# Mutating a minibinder against a cyanovirin-N domain

The target was a cyanovirin-N domain-containing protein from Cyanophyceae.

Target sequence: MGQAVTGASINVDRCSIRRASERSVNFTYYLGQMKINAQAHCWDNTWTSFHDGVTHSPRSTATQNMLNFVCDGNPGNTGANDTAFVFAPPSNVRTYPNGPILCTVRSRQTINLYGNQGNWFYTDVCGGMGMIHSSQIRF

Starting minibinder: MSELEFLKEVEIWVEHIAEIPKELMLDLLKEYLEKEKNLSPEMKEALKEMIELNKEYIKERKKLGKDNLSKEYIEKMKERFRKVIEKYKNR

Predicted structure:
């Protein structure tokens, strides 16, 4: 029970946190007094509001902290220096989000992760640092 | 809830405008306008302006798909909401 402050008037209801699958967590948070029921997609570093079905990437420290908090108790949290599995190749790795292809992962394999920018995770699978979209990996 | 207290809530929503359920924000603005009996003319005008801005955002988002709105558009929309709030506070 209780809420955790994640910054900028975002308060997560700790008692609402319920794991929905290996990579998703249902939770409730408040933005000021606006109550929002949502599902965090911990492997994608996004969340979807049940009120309108819109999926959001964090655009602030506060919403990134919210996702980190909600996902922290689950294997495969985003933003950690860790590994992930490319589960359905071919999967493009790009120089920046939606940018030119650096290389393409063509086999199911585990890759190293070095943090993220929204839904794009830094990886060295191409031999240099590139970015892979969260939809292509599982933790 | 007083007009100033409500505007403090709206300011919080505006700061996170790209990350909140816009349809819920629209409903909350309309609810306050319709149910609060002693709103000043200035507050009624501000609420109507913000409702129209919110509708404009929702329409643009739907036209472009989810979260395809540029950072520049989002910051400009935040500024437009802030100007409505400042205009009210300066009256």
């Amino acid at each position: 029970m209780g809420q955790a402050v994640t910054g900028a008037s975002i308060n997560v209801d700790r008692c609402s946190i319920r794991r929905a699958s290996e990579r998703s967590v249902n939770f409730t948070y408040y933005l000021g007094q606006m109550k929002i029921n949502a599902q965090a997609h911990c492997w994608d570093n996004t969340w979807t509001s049940f009120h309108d079905g819109v999926t959001h990437s964090p655009r602030s420290t506060a919403t990134q902290n919210m996702l980190n908090f909600v996902c922290d108790g689950n294997p495969g949290n985003t933003g950690a220096n860790d590994t992930a599995f490319v589960f359905a190749p071919p999967s493009n790795v790009r120089t920046y989000p939606n940018g030119p292809i650096l290389c393409t992962v063509r086999s199911r394999q585990t890759i190293n992760l070095y943090g993220n920018q929204g839904n794009w995770f830094y990886t060295d699978v191409c031999g240099g640092m590139g970015m892979i979209h969260s939809s292509q990996i599982r933790f | 809830m007083s007009e100033l207290e409500f505007l403090k809530e709206v300011e919080i929503w505006v700061e996170h405008i790209a990350e909140i359920p816009k349809e819920l924000m629209l409903d909350l603005l309309k609810e306050y306008l319709e149910k609060e009996k002693n709103l000043s003319p200035e507050m009624k005008e501000a609420l109507k302006e913000m409702i129209e801005l919110n509708k404009e955002y929702i329409k643009e988002r739907k036209k472009l798909g989810k979260d395809n709105l540029s950072k520049e558009y989002i910051e400009k929309m935040k500024e437009r909401f802030r100007k409505v709030i400042e205009k009210y506070k300066n009256r």

All structures and binding outcomes described here were predicted by computation, and none was measured experimentally.

## Step 1: M1L and I12H

The binder's Met1 grazed target Gln33, while Ile12, in its first helix, rested against target Ser9, Leu31 and Gly32. Mutating both was predicted to impair binding severely, and the starting sequence remained the working design. No reliable complex emerged. A polar histidine may have suited Leu31 poorly, although the two mutations were not separated.

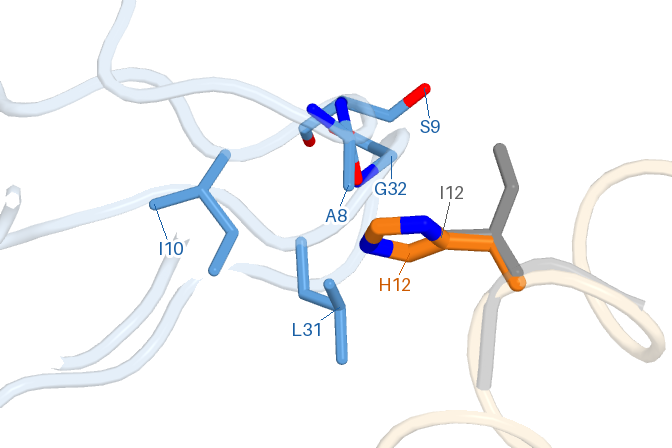
I12H overlaid on the earlier pose near target Ser9, Leu31 and Gly32, with the old side chain gray, the new one orange and target residues blue. Here and below, any dashes link polar atoms that lie close in one sampled model; the description keeps to bonds found in a majority of the models.

## Step 2: E19N

From a binder loop, Glu19 contacted target Trp47, Arg59 and Thr63, hydrogen bonding to Thr63 and to the backbone of Arg59 and Ser60. Predicted binding was far weaker with asparagine, which was rejected. The binder could not be placed with confidence, perhaps because a shorter, neutral side chain could not sustain those bonds.

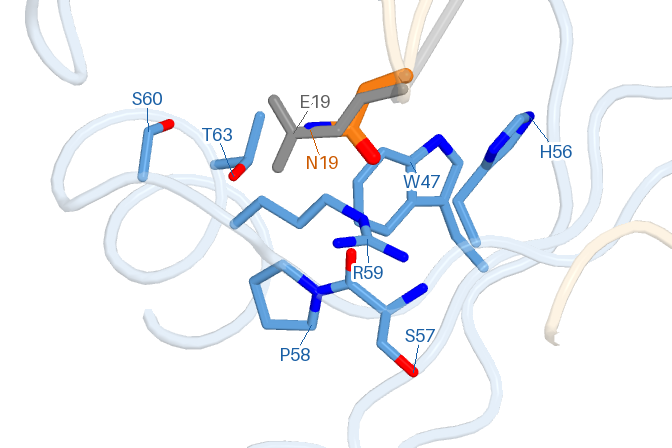
E19N overlaid on the earlier pose near target Trp47, Arg59, Ser60 and Thr63.

## Step 3: W13V

Trp13, in the binder's first helix, lay against target Leu31 and Met34 and hydrogen bonded to the Leu31 backbone. Valine was predicted to be damaging and was not kept. The pose became uncertain, plausibly because valine offered neither the broad surface nor the hydrogen bond donor of the indole ring.

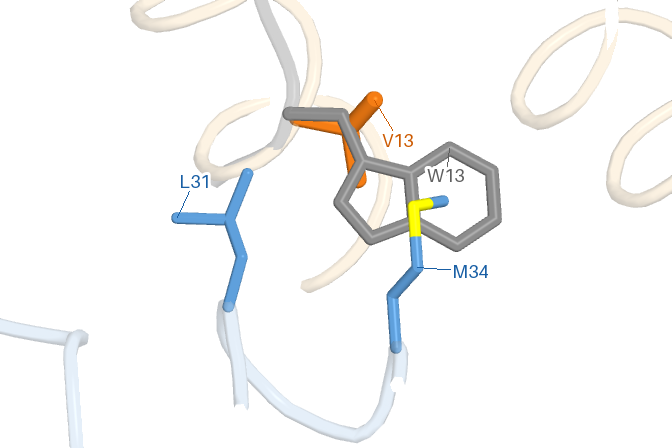
W13V beside target Leu31 and Met34.

## Step 4: I12D and P21E

Binder Ile12 adjoined target Leu31, and Pro21, in the binder's loop, sat against target Ile36, Ser49 and His51. With both made acidic, the modelled interaction got much weaker, and the pair was discarded. No dependable pose was found. Either mutation could have brought a charge, costly to strip of water, against nonpolar surface.

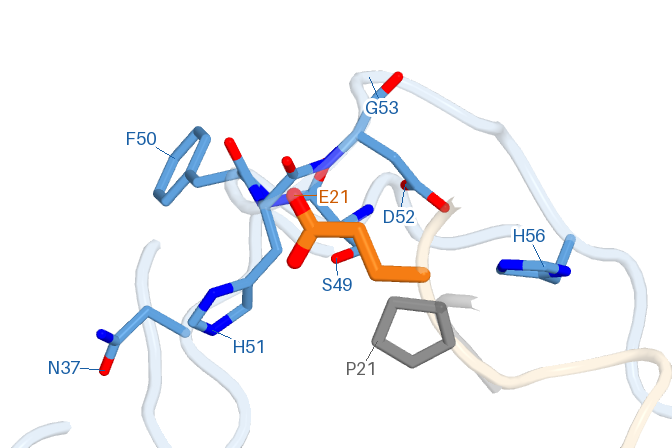
P21E overlaid on the earlier pose near target Ser49, His51 and Asp52.

## Step 5: H16F

His16, in the binder's first helix, touched only Leu31 of the target. Phenylalanine was predicted to improve binding and entered the working design. Its ring reached target Ile10, Leu31, Ala62 and Thr63, although binder Trp13 no longer lay against Leu31. The larger, nonpolar ring probably filled this mostly hydrophobic site more completely.

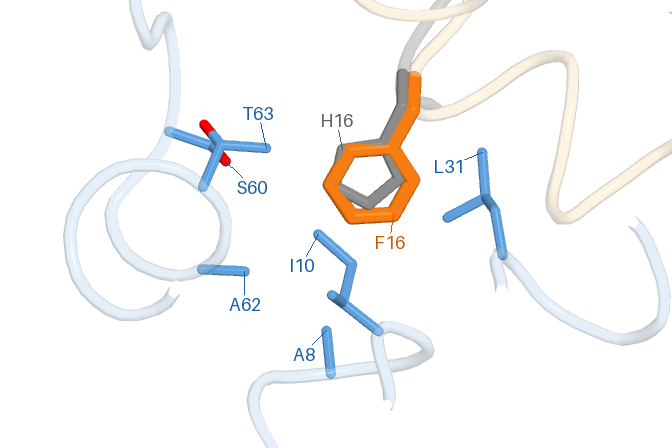
H16F among target Ile10, Leu31, Ala62 and Thr63.

## Step 6: D67P and I74V

Binder Asp67, in a later loop, contacted target Val54, and Ile74, in the fourth helix, brushed target Arg59. The mutations were predicted to be tolerated, but brought no clear gain and were not adopted. Pro67 and Val74 made the same contacts as their predecessors, suggesting that these positions were fairly permissive.

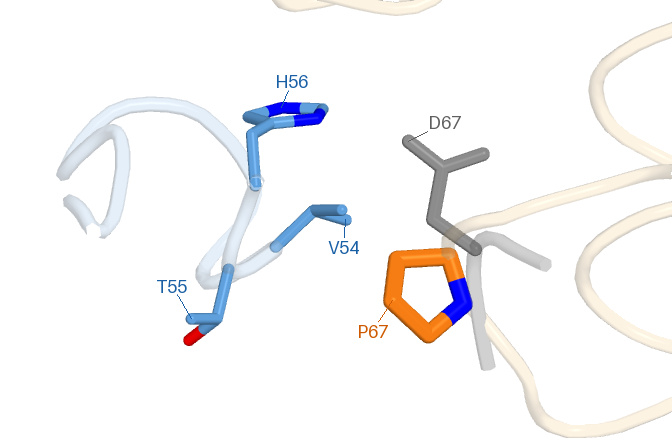
D67P beside target Val54, Thr55 and His56.

## Step 7: F16V and P21S

Binder Phe16 occupied the site around target Ile10 and Leu31, while Pro21 met target Ile36 and His51. Predicted binding was sharply reduced by the smaller residues, so neither was retained. The complex could not be modelled reliably. Valine may have underfilled its site, and serine may have loosened a loop that proline had stiffened.

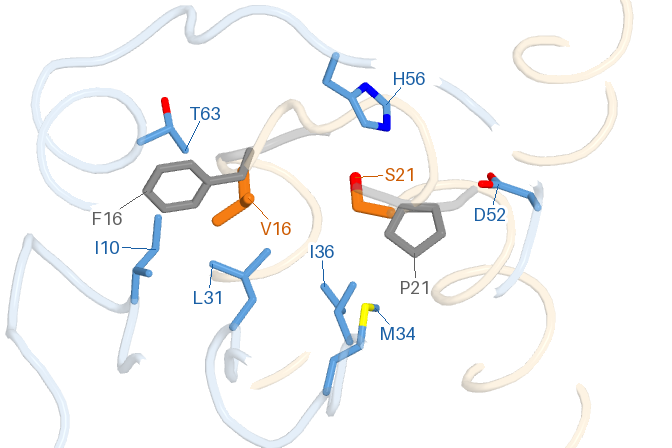
F16V and P21S overlaid on the earlier pose near target Ile10, Leu31, Ile36 and Thr63.

## Step 8: E19S and D67L

Binder Glu19 hydrogen bonded to target Thr63 and the Arg59 backbone, and Asp67 touched target Val54. Together, the mutations were predicted to impair binding and were dropped. Ser19 kept contact with target Trp47 and made a backbone hydrogen bond to target Tyr29, but lost glutamate's bonds. Leu67 found no consistent partner. Step 2 made position 19 the likelier cause.

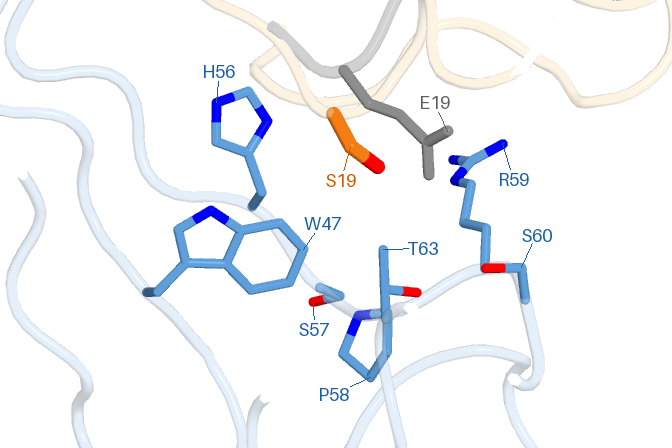
E19S near target Trp47, Arg59 and Thr63.

## Step 9: E23K and R61Y

Target Asp52 lay close to the like charge of Glu23, in the binder's second helix, and formed a salt bridge with Arg61, in its third. Predicted binding was improved, and both mutations joined the working design. Lys23 made no lasting contact, Tyr61 only grazed target Val54, and the backbone of binder Lys22 gained a hydrogen bond to Asp52. Relief of repulsion may have outweighed the lost salt bridge, but neither mutation was tested alone.

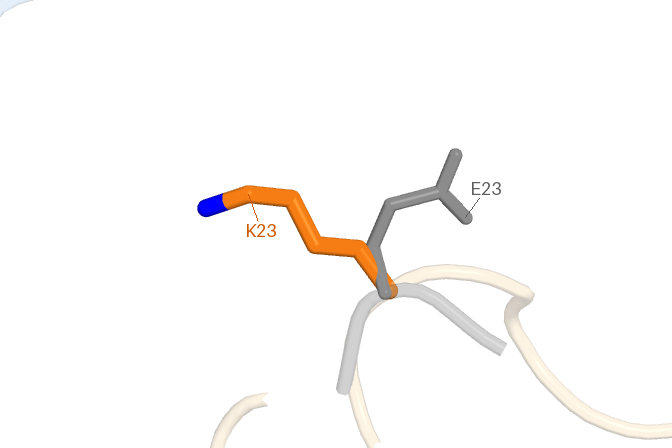
E23K with the old binder overlaid on the new pose and no target residue near enough to be drawn.

## Step 10: E19L

Binder Glu19 still contacted target Trp47 and hydrogen bonded to Arg59 and Thr63. Leucine was predicted to be highly damaging, and glutamate stayed. Leu19 touched target Trp47 and His56 but could not replace those bonds. Binder Phe16 also lost target Ala62 and Thr63, and binder Ala18 lost its backbone bond to His56. Glutamate thus appeared to position its neighbours too.

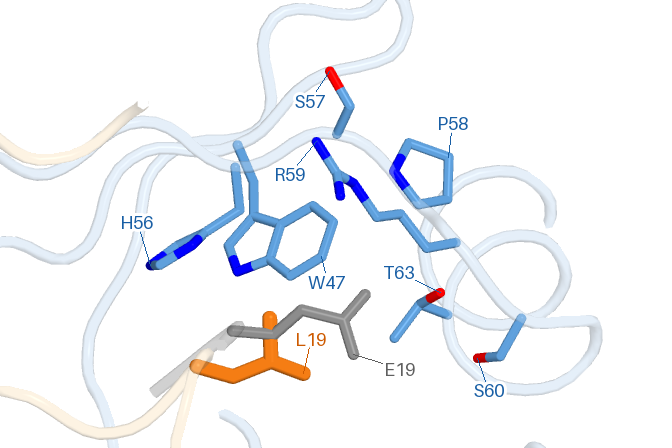
E19L near target Trp47, His56, Arg59 and Thr63.

## Step 11: F16N and I20G

Binder Phe16 and the loop residue Ile20 both contacted target Leu31, with Ile20 also reaching Met34. The modelled interaction got far weaker on replacing them, and the working design stood. No trustworthy pose remained, probably because the pair removed much of the nonpolar surface covering Leu31.

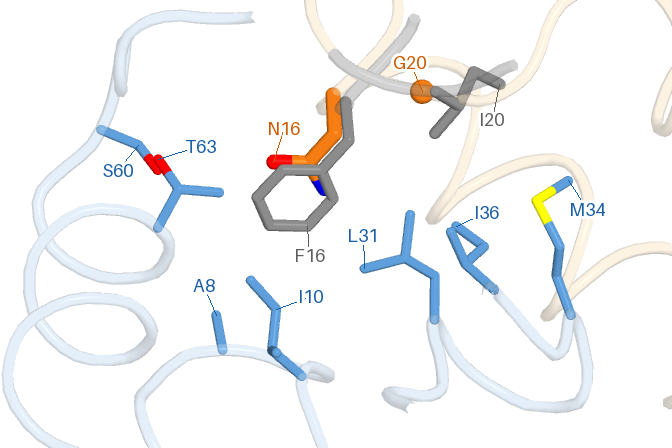
F16N and I20G overlaid on the earlier pose near target Ile10, Leu31 and Met34.

## Step 12: E9K and I74A

Glu9, in the binder's first helix, touched target Gly32 and Gln33 and hydrogen bonded to the Gln33 backbone. Binder Ile74 skimmed target Arg59. Predicted binding was weaker, and the pair was set aside. Ala74 still skimmed Arg59, while Lys9 touched Gln33 without the hydrogen bond. That loss may have mattered, even though binder Trp13 gained a bond to the Gly32 backbone.

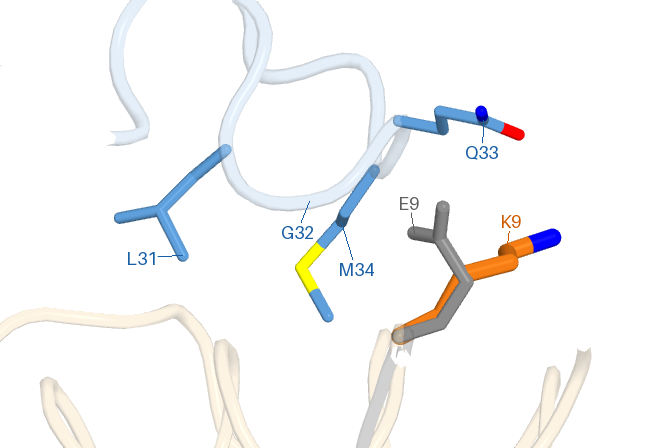
E9K beside target Gly32 and Gln33.

## Step 13: E9N and I20L

Binder Glu9 bonded to the backbone of target Gln33, and Ile20 lay against target Leu31 and Met34. This combination was predicted to be advantageous and became the working design. Asn9 preserved the bond, and Leu20 kept both nonpolar partners. Binder Met1 settled against Gln33 and Trp13 regained Leu31, while Lys22 lost its bond to target Asp52. The fit may have been closer, but neither mutation could be credited alone.

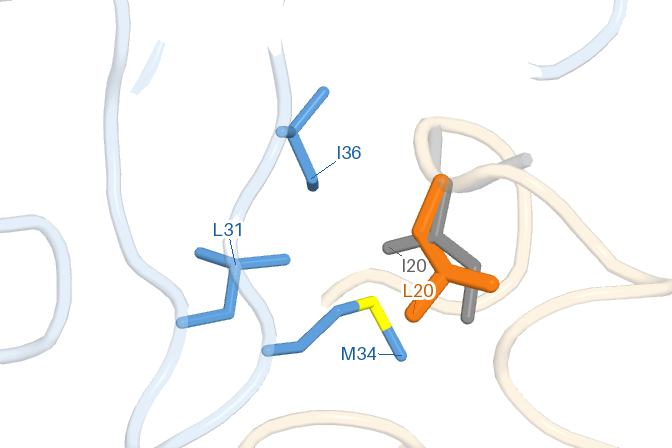
I20L beside target Leu31, Met34 and Ile36.

## Step 14: F16Q and P21V

Binder Phe16 now contacted target Ser9, Ile10, Leu31, Ala62 and Thr63, and Pro21 met target Ile36 and His51. Predicted binding was greatly reduced, so both mutations were rejected. The binder's placement was unreliable. Polar glutamine probably substituted poorly for the aromatic ring, though losing proline could also have contributed.

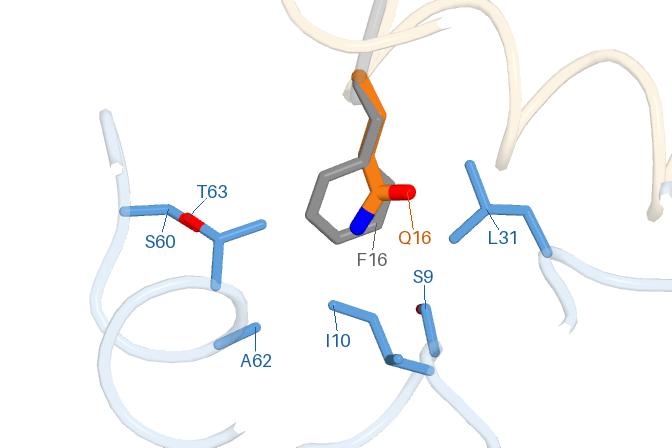
F16Q overlaid on the earlier pose near target Ile10, Leu31, Ala62 and Thr63.

## Step 15: I12K

Binder Ile12 rested against target Ser9 and Leu31. Lysine was predicted to impair binding severely and was not carried forward. As with histidine and aspartate, no credible pose emerged. This mutation was made alone, strengthening the inference that position 12 needed a nonpolar side chain.

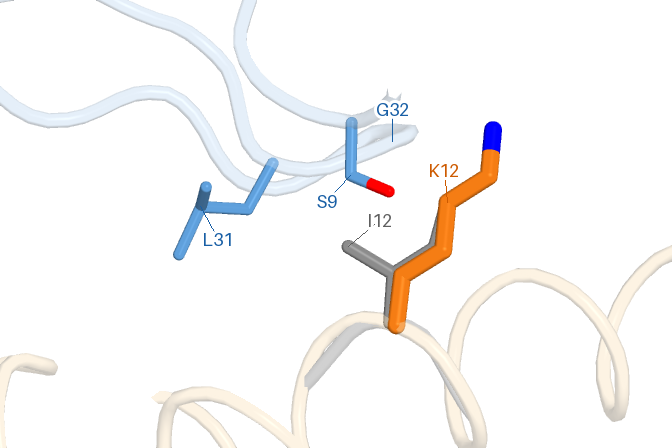
I12K overlaid on the earlier pose near target Ser9, Leu31 and Gly32.

## Step 16: A18W and P21R

In the binder's loop, Ala18 touched target Arg59 and made a backbone hydrogen bond to His56, while Pro21 adjoined target Ile36 and His51. The modelled interaction got much weaker, and the pair was discarded. The complex was left poorly defined, possibly because one or both bulky side chains crowded a closely fitted loop.

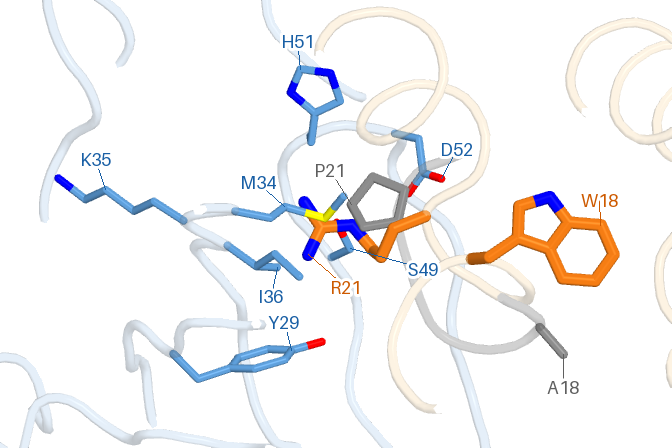
A18W and P21R overlaid on the earlier pose near target Tyr29, Ile36, Ser49 and His51.

## Step 17: N9Y and K66I

Binder Asn9 and the loop residue Lys66 hydrogen bonded to the target backbone at Gln33 and Thr55, respectively. The mutations were predicted to be very damaging and were not kept. Tyr9 lay against target Gly32 and Gln33, and Ile66 only brushed target Arg59. Both hydrogen bonds were gone, and either loss could have been responsible.

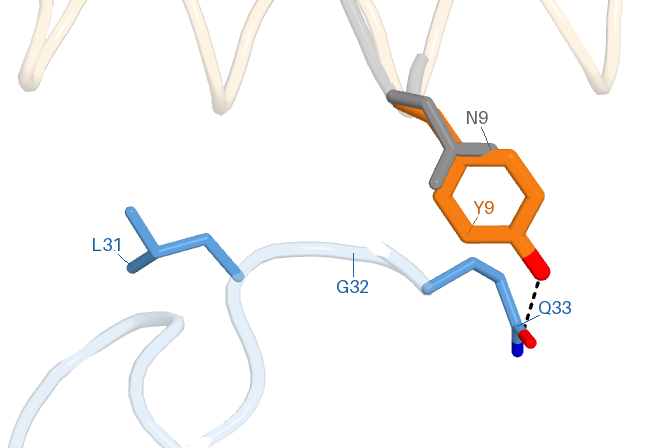
N9Y beside target Leu31, Gly32 and Gln33.

## Step 18: N9M and I74L

Binder Asn9 held its bond to the target Gln33 backbone, whereas Ile74 had only glancing contact with target Arg59. Predicted binding was far weaker, and the working design was left unchanged. Leu74 behaved like isoleucine, but Met9 touched Gln33 without bonding to it. Binder Met1 lost Gln33 and Leu20 lost target Leu31. New backbone bonds from binder Lys22 and Lys66 apparently did not compensate.

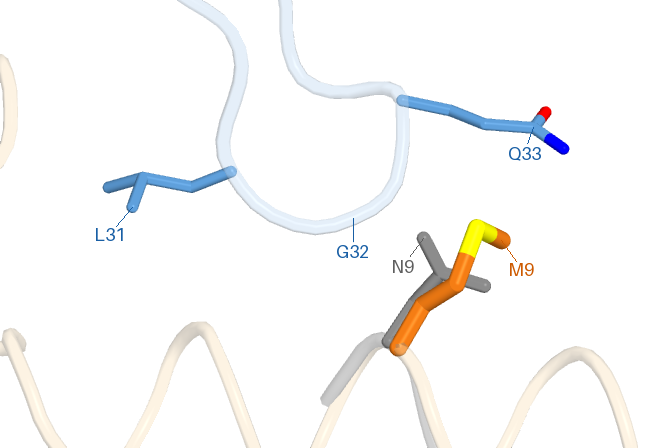
N9M beside target Leu31, Gly32 and Gln33.

## The final design

The best design came from step 13 and carried E9N, H16F, I20L, E23K and R61Y. Its interface was modelled with confidence, and its predicted binding was far stronger than that of the starting design.

Final minibinder: MSELEFLKNVEIWVEFIAELPKKLMLDLLKEYLEKEKNLSPEMKEALKEMIELNKEYIKEYKKLGKDNLSKEYIEKMKERFRKVIEKYKNR

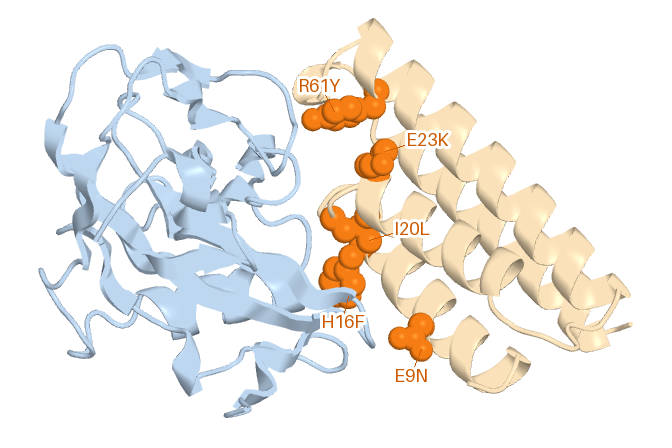
The final complex, with the target pale blue, the binder pale orange and the side chains that differ from the start as orange spheres.

## What the target wanted from a binder

The predictions favored nonpolar cover over target Leu31 and its surroundings: isoleucine at binder position 12, tryptophan at 13, phenylalanine at 16, and leucine or isoleucine at 20. Binder Leu24 and Leu28 extended this cover over target Met34 but were never varied. Every variant with a smaller or more polar residue at 12, 13, 16 or 20 had weaker predicted binding.

Polar contacts were favored at the edges. Glutamate at binder position 19 bonded to target Thr63 and the Arg59 backbone, and no tested substitute matched it. Position 9 did best with asparagine or glutamate, which bonded to the target Gln33 backbone, and worse with lysine, tyrosine or methionine, which did not, although each came with a second mutation.

On similarly paired evidence, the predictions favored keeping binder Ala18, Pro21 and Lys66 and avoiding an acidic residue at position 23, near target Asp52. Positions 67 and 74 accepted proline and valine without benefit. Above all, the predictions argued against placing charge on the nonpolar patch or trading the flanking hydrogen bonds for hydrophobic contact.